Mutations in a minibinder against a Planctomycetia lipoyl-binding domain-containing protein

Target sequence: MFYELNGQPRDVNVLDRALEPREVTRTKADPSDPLQVAAPMPGLVVNVAVQAGDRVGRGQKLLTMEAMKMETTLYAELEGRIAELFVKPGTQVQTGELVLRMERIAEEASAPAK

Starting binder: DYFDELRETYEYLRRRRDRRAIRNFLDFLRRFIRRLEREIRRDGDDSREYRRLLRLARRIFRELEKIYRELLRAQ

This is the structural model for those sequences.
Amino acid sequence: MFYELNGQPRDVNVLDRALEPREVTRTKADPSDPLQVAAPMPGLVVNVAVQAGDRVGRGQKLLTMEAMKMETTLYAELEGRIAELFVKPGTQVQTGELVLRMERIAEEASAPAK
Amino acid sequence: DYFDELRETYEYLRRRRDRRAIRNFLDFLRRFIRRLEREIRRDGDDSREYRRLLRLARRIFRELEKIYRELLRAQ
């Protein structure tokens, strides 16, 4: 009866790896979209330096990951706002997986009042 | 193992042609190659695996750099 999990549907009769072989962060970045940031190699996310809603400048640190025992930092390639994060510290990523998405800044939309 | 990770990453990036991911991986490879070169210089003959890995990393770097330049011209 070990299959009676809370929150798990009932596809556990055959709990091999066919249902969900990998983590939930399987969306690959669209290479044609400059606002999507992809993991450049397999690795472990160590730190995320931004949050959804943050305004970032070109060259600003976005996150750090460990690959092949070296830390690698991803930087913003354009000015924008963080629209969505798909990873957090401890997330294992594969090459090309979407780690975050940016949006362009509309000049009036980026100014919080108070 | 690092050989498989390098090869699989290269094949994925070559097929997807994601310019920014390629640039980021090239930046990583540049640092990785420098580290391997330092280790080989320090250890000499005890570094046969590092030499094999270095040859692979250098080959991948050249191939992806070529693709990266093509993508810069095409955008």
């Amino acid at each position: 009866m070990f299959y009676e999990l809370n929150g798990q549907p009932r596809d556990v009769n055959v709990l091999d790896r066919a249902l969900e072989p990998r983590e939930v962060t399987r969306t690959k970045a669209d290479p044609s979209d400059p606002l999507q940031v992809a993991a450049p190699m397999p690795g472990l996310v160590v730190n995320v330096a931004v949050q959804a809603g943050d305004r970032v400048g070109r060259g600003q640190k976005l996150l750090t990951m460990e690959a092949m025992k070296m830390e690698t930092t991803l930087y913003a390639e354009l000015e924008g706002r963080i629209a969505e994060l798909f990873v957090k510290p401890g997330t294992q990523v594969q090459t090309g997986e979407l780690v975050l998405r940016m949006e362009r800044i509309a000049e009036e939309a980026s100014a919080p009042a108070k | 193992d690092y050989f498989d990770e390098l090869r699989e990453t290269y094949e994925y990036l070559r097929r997807r042609r994601d310019r920014r991911a390629i640039r980021n991986f090239l930046d990583f490879l540049r640092r990785f190659i420098r580290r391997l070169e330092r280790e080989i210089r320090r250890d000499g003959d005890d570094s046969r695996e590092y030499r094999r890995l270095l040859r692979l990393a250098r080959r991948i770097f050249r191939e992806l750099e070529k693709i990266y330049r093509e993508l810069l011209r095409a955008q």

All structures here are computed, and the effect of each mutation is inferred from a prediction rather than measured.

Round 1 combines the binder mutations Y12W, R16K, R20E and F28L, for a large predicted loss. The variant cannot be placed reliably on the target, so its contacts are unknown. In the starting design, the baseline for now, helix 1 lays Tyr12 on the target's Lys28, Thr95 and Gly96, while Arg16 hydrogen bonds to the target's Ala29 backbone. On helix 2, Arg20 lies against the target's Glu77, and Phe28 covers the target's Met41, Ala67, Met68 and Met70. A glutamate at 20 might repel that acid, but no single mutation can be blamed.

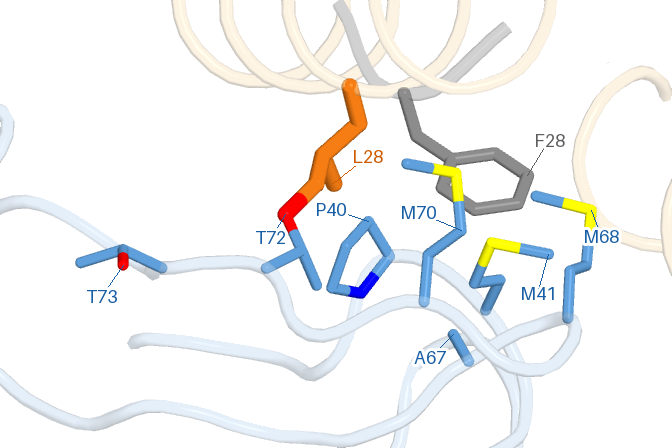
F28L near the target's Met41, Met68 and Met70, with the old side chain gray, the new one orange and target residues blue. The close-ups each come from a single predicted structure, whose polar contacts are dashed; the text counts only contacts that most of the models share.

Round 2 makes R16M, D18K, A21M and F28Y, which together are predicted to destabilize the complex. Met16 keeps the target's Pro31 but gives up the bond to Ala29, and Lys18, in the loop, no longer holds against Pro31. Met21 rests on the target's Pro40, and Tyr28 adds a hydrogen bond to the target's Ala67 backbone. The binder shifts, however, separating its Thr9 from the target's Thr95 and its Tyr12 from the target's Lys28. These losses may outweigh the additions.

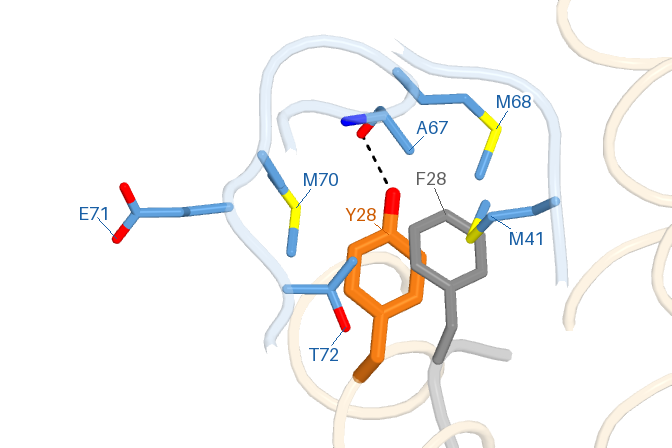
F28Y beside the target's Met41, Ala67, Met68 and Met70.

In round 3, T9E, Y12R, R31I and F32Y bring a large predicted loss, with no dependable binding mode. The baseline's Thr9 touches the target's Met41 and hydrogen bonds to Thr95. Its Arg31 bonds to the target's Glu71 backbone and Thr72, and its Phe32 lies on the target's Met68 and Met70. Isoleucine cannot make those side-chain bonds, and two new charges arrive on helix 1, but the effects cannot be separated.

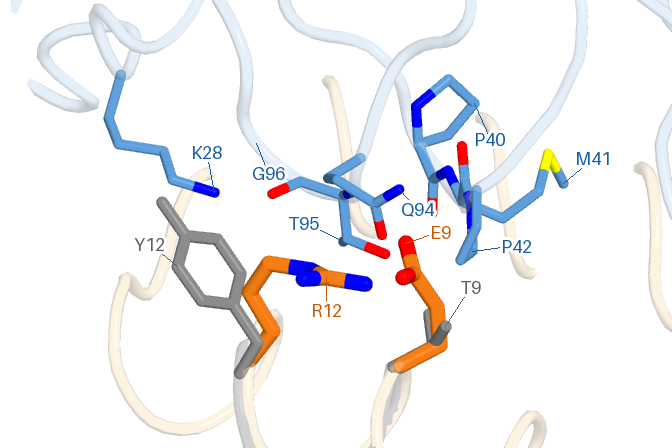
T9E and Y12R, overlaid on the earlier design's pose, near the target's Lys28, Met41 and Thr95.

Round 4 tests T9N alone, and the result is a predicted loss. Asn9 keeps threonine's contacts with the target's Met41 and Thr95 and adds a hydrogen bond to the Pro40 backbone, while the binder's Tyr12 loses the target's Lys28. The contacts do not clearly explain the outcome, though a more polar amide may sit less well beside methionine.

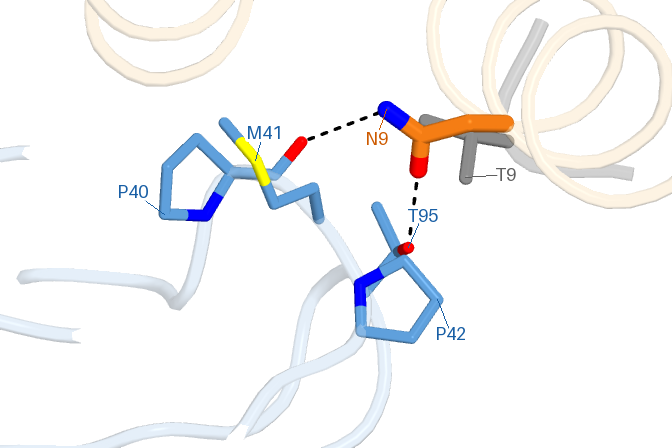
T9N among the target's Pro40, Met41 and Thr95.

R16A, in round 5, is predicted to stabilize the complex and enters the baseline. Arginine bonds to the target's Ala29 backbone and leans on Pro31, whereas alanine only grazes Pro31. Less contact does not explain a gain. Possibly alanine helps by favoring the helix and removing a long, flexible side chain that is costly to immobilize.

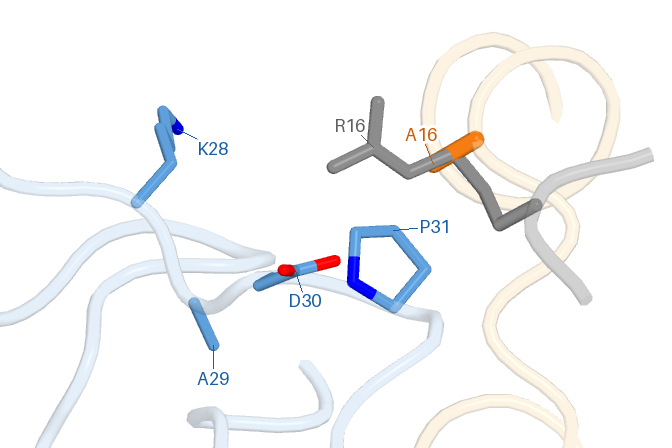
R16A next to the target's Ala29 and Pro31.

Round 6 introduces R19S, A21V, F28L and R35T, at a predicted loss. Ser19 forfeits the salt bridge to the target's Glu77, and Thr35 only brushes the target's Met70. Leu28 still meets the target's methionines but trades Ala67 for Thr72, and the binder's Leu6 leaves the target's Met68. Val21 sits more firmly on the target's Pro40, apparently too little to offset the shorter side chains elsewhere.

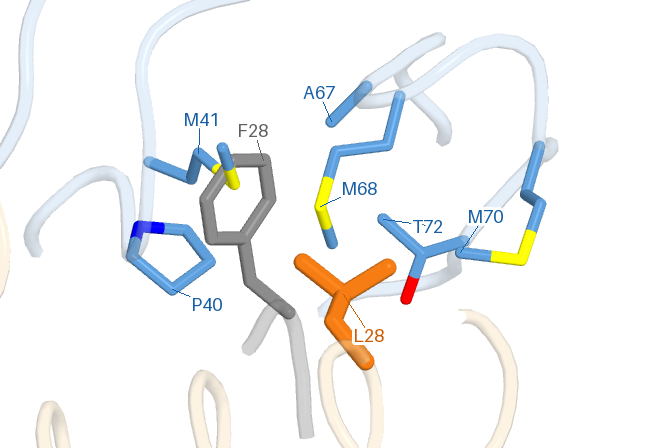
F28L facing the target's Met41, Ala67, Met68, Met70 and Thr72.

Round 7, with D1V, L13A, A21V and R35K, is predicted to destabilize the complex greatly. Position 1 stays clear of the target, Val21 makes only glancing contact, and Lys35 rests on the target's Met70 as arginine does. Ala13 no longer reaches the target's Thr95. The binder's Phe25 also loses the target's Met41, and its Arg19 loses the salt bridge. Removing leucine's bulk is a plausible cause, though it is not tested alone.

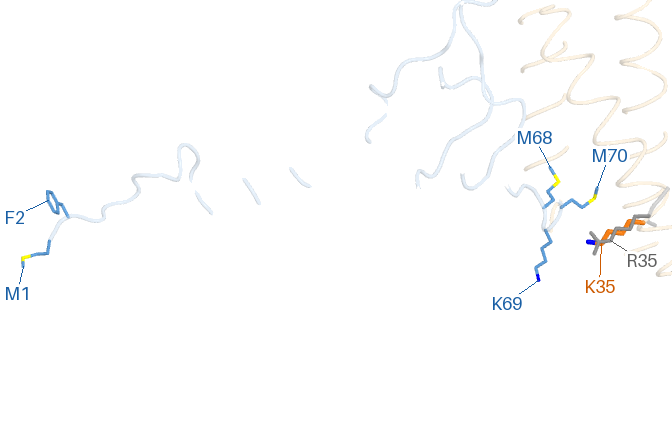
R35K near the target's Met68, Lys69 and Met70.

Round 8 makes E39M, with no appreciable predicted change. At this helix 2 position, neither the acid nor the hydrophobic methionine has a lasting contact with the target. The baseline keeps Glu39.

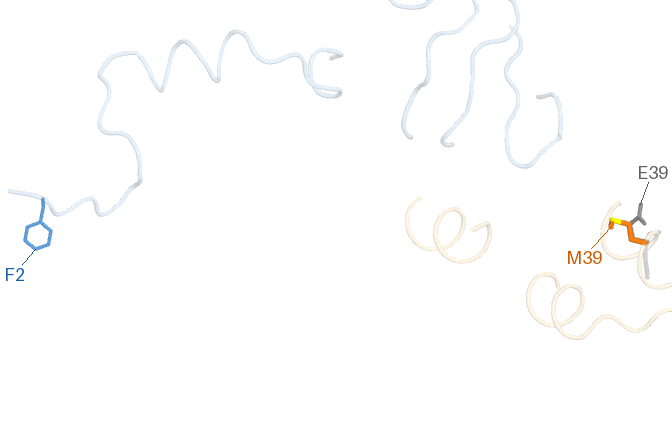
E39M with the target's Phe2.

D46E in round 9 is likewise predicted to be neutral, and is not kept. It lengthens an acidic side chain in a binder loop that stays away from the target.

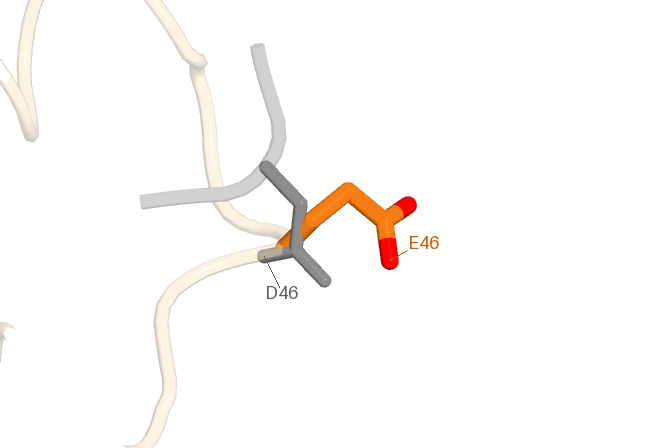
D46E, with no target residue close enough to draw.

Round 10 groups Y2W, R20K, N24I and F32V and yields a predicted loss. Trp2, on helix 1, adds the target's Lys69 to its contact with Met68. Lys20 retains arginine's contacts with the target's Asp33, Pro34 and Glu77, and Ile24 stays on the target's Pro40. Val32 keeps the target's Met70 but falls short of Met68, which suggests, without isolating it, that the larger ring matters.

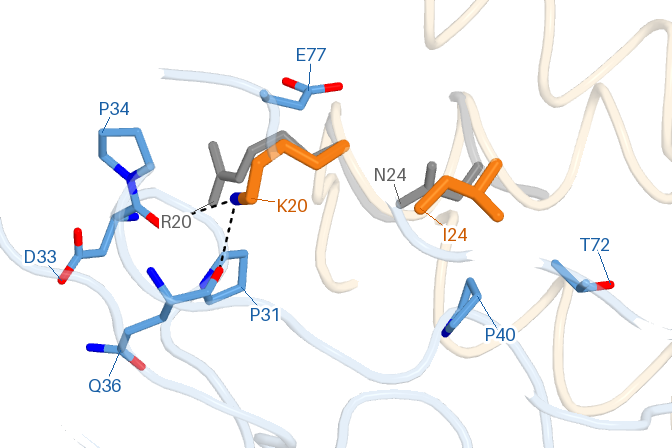
R20K and N24I near the target's Asp33, Pro34, Pro40 and Glu77.

Round 11 reverses a charge with E39K, and the prediction hardly moves. Lysine finds no steady partner on the target either, so the baseline stands.

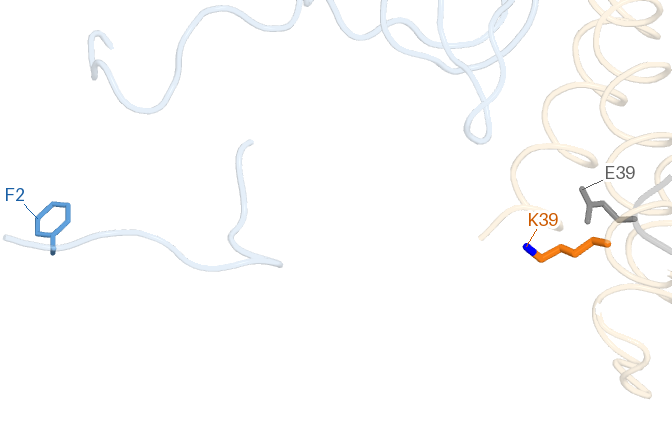
E39K with the target's Phe2.

Y12R alone, in round 12, produces a large predicted loss. Tyrosine spreads over the target's Lys28, Thr95 and Gly96. Arginine keeps only the packing against Thr95 and puts its positive charge near Lys28, and the binder's Arg19 loses its salt bridge. Repulsion and the missing ring are likely reasons, and this mutation may also have contributed in round 3.

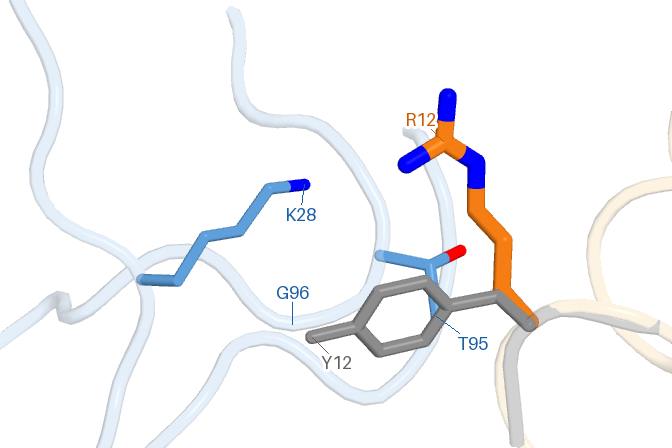
Y12R beside the target's Lys28, Thr95 and Gly96.

Round 13 makes N24H, a predicted gain that joins R16A in the baseline. Asn24 touches the target's Pro40, while His24 also reaches Leu74 and hydrogen bonds to the Tyr75 backbone. The imidazole seems suited to this strand because it offers both a flat face for packing and a polar nitrogen, which the isoleucine of round 10 lacks.

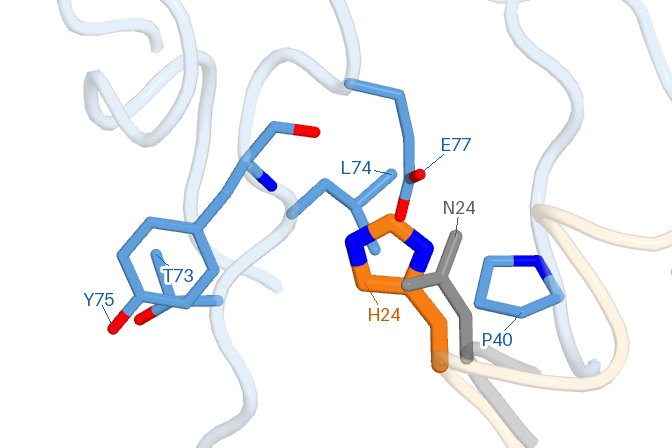
N24H among the target's Pro40, Leu74 and Tyr75.

With E5R in round 14, predicted stability is about the same. On helix 1, Arg5 lies against the target's Met68, which glutamate only skims. The added contact brings no evident benefit, and the mutation is dropped.

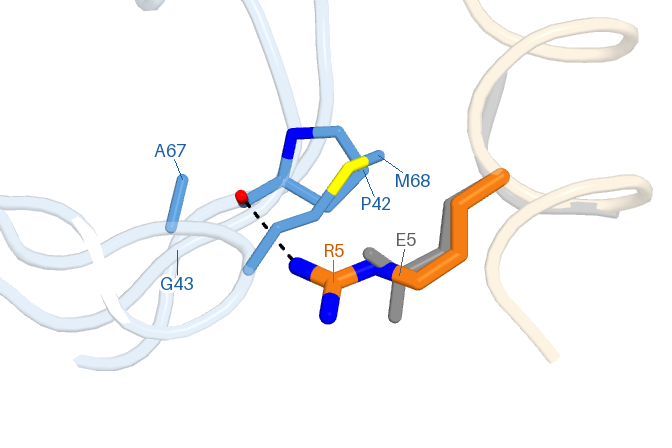
E5R near the target's Pro42 and Met68.

Round 15 tries L6W, which is predicted to destabilize the complex severely. Tryptophan touches the target's Met68 just as leucine does, but other contacts rearrange. The binder's Thr9 leaves the target's Met41, its Arg19 parts from the target's Glu77, and its His24 bonds to the target's Thr72 instead of Tyr75. The bulky indole probably disturbs how both helices sit.

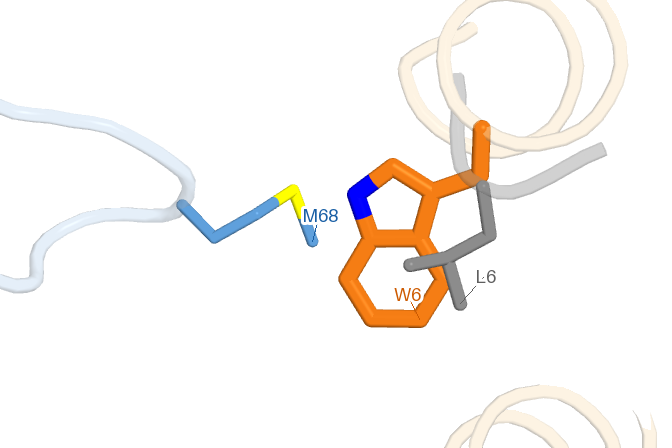
L6W against the target's Met68.

Round 16 combines Y2D, E5T, R20Q and R31M for a predicted gain, and all four are kept. Asp2 stays on the target's Met68, and Thr5 settles against both Pro42 and Met68. Gln20 remains beside the target's Glu77 and hydrogen bonds to the backbone of Pro34 and Gln36. Met31 gives up the bond to the target's Glu71 backbone but lies on Met70 and Thr72. The binder's Thr9 and Ala21 lose some packing. A neutral amide suits exposed backbone, and methionine suits a hydrophobic neighbor, but the credit belongs to the group.

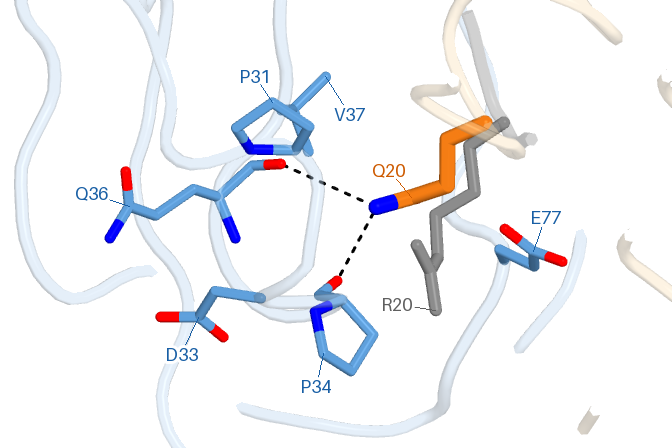
R20Q near the target's Pro34, Gln36 and Glu77.

The best design carries Y2D, E5T, R16A, R20Q, N24H and R31M. It shows a large predicted gain over the start, and its interface is modelled with confidence.

Final binder: DDFDTLRETYEYLRRARDRQAIRHFLDFLRMFIRRLEREIRRDGDDSREYRRLLRLARRIFRELEKIYRELLRAQ

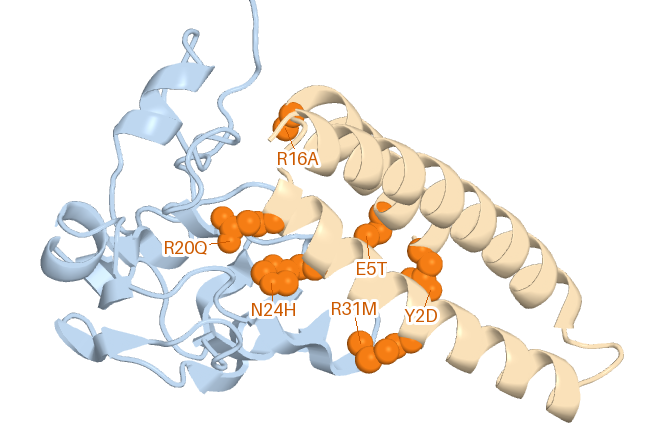
The final complex, with the target pale blue, the binder pale orange and the side chains that differ from the start as orange spheres.

The predictions favor a binder that covers the target's Met41, Met68 and Met70 with hydrophobic side chains, here Leu6, Phe25, Phe28, Met31 and Phe32. Along helix 1 they favor Thr9, Tyr12 and Leu13 around the target's Thr95, and a small Ala16 by the target's Pro31. On helix 2, His24 supplies both packing and a backbone hydrogen bond, Gln20 bonds to backbone nearby, and Arg19 pairs with the target's Glu77. Single mutations support the choices at 6, 9, 12, 16 and 24, while the others rest on grouped mutations or contacts alone.

The predictions argue against tryptophan at binder position 6, asparagine at 9 and a positive charge at 12 beside the target's Lys28. Less directly, they discourage shrinking 13, 28 or 32. The substitutions tried at 39 and 46 make little difference, and an extra hydrogen bond is not by itself a sign of predicted gain.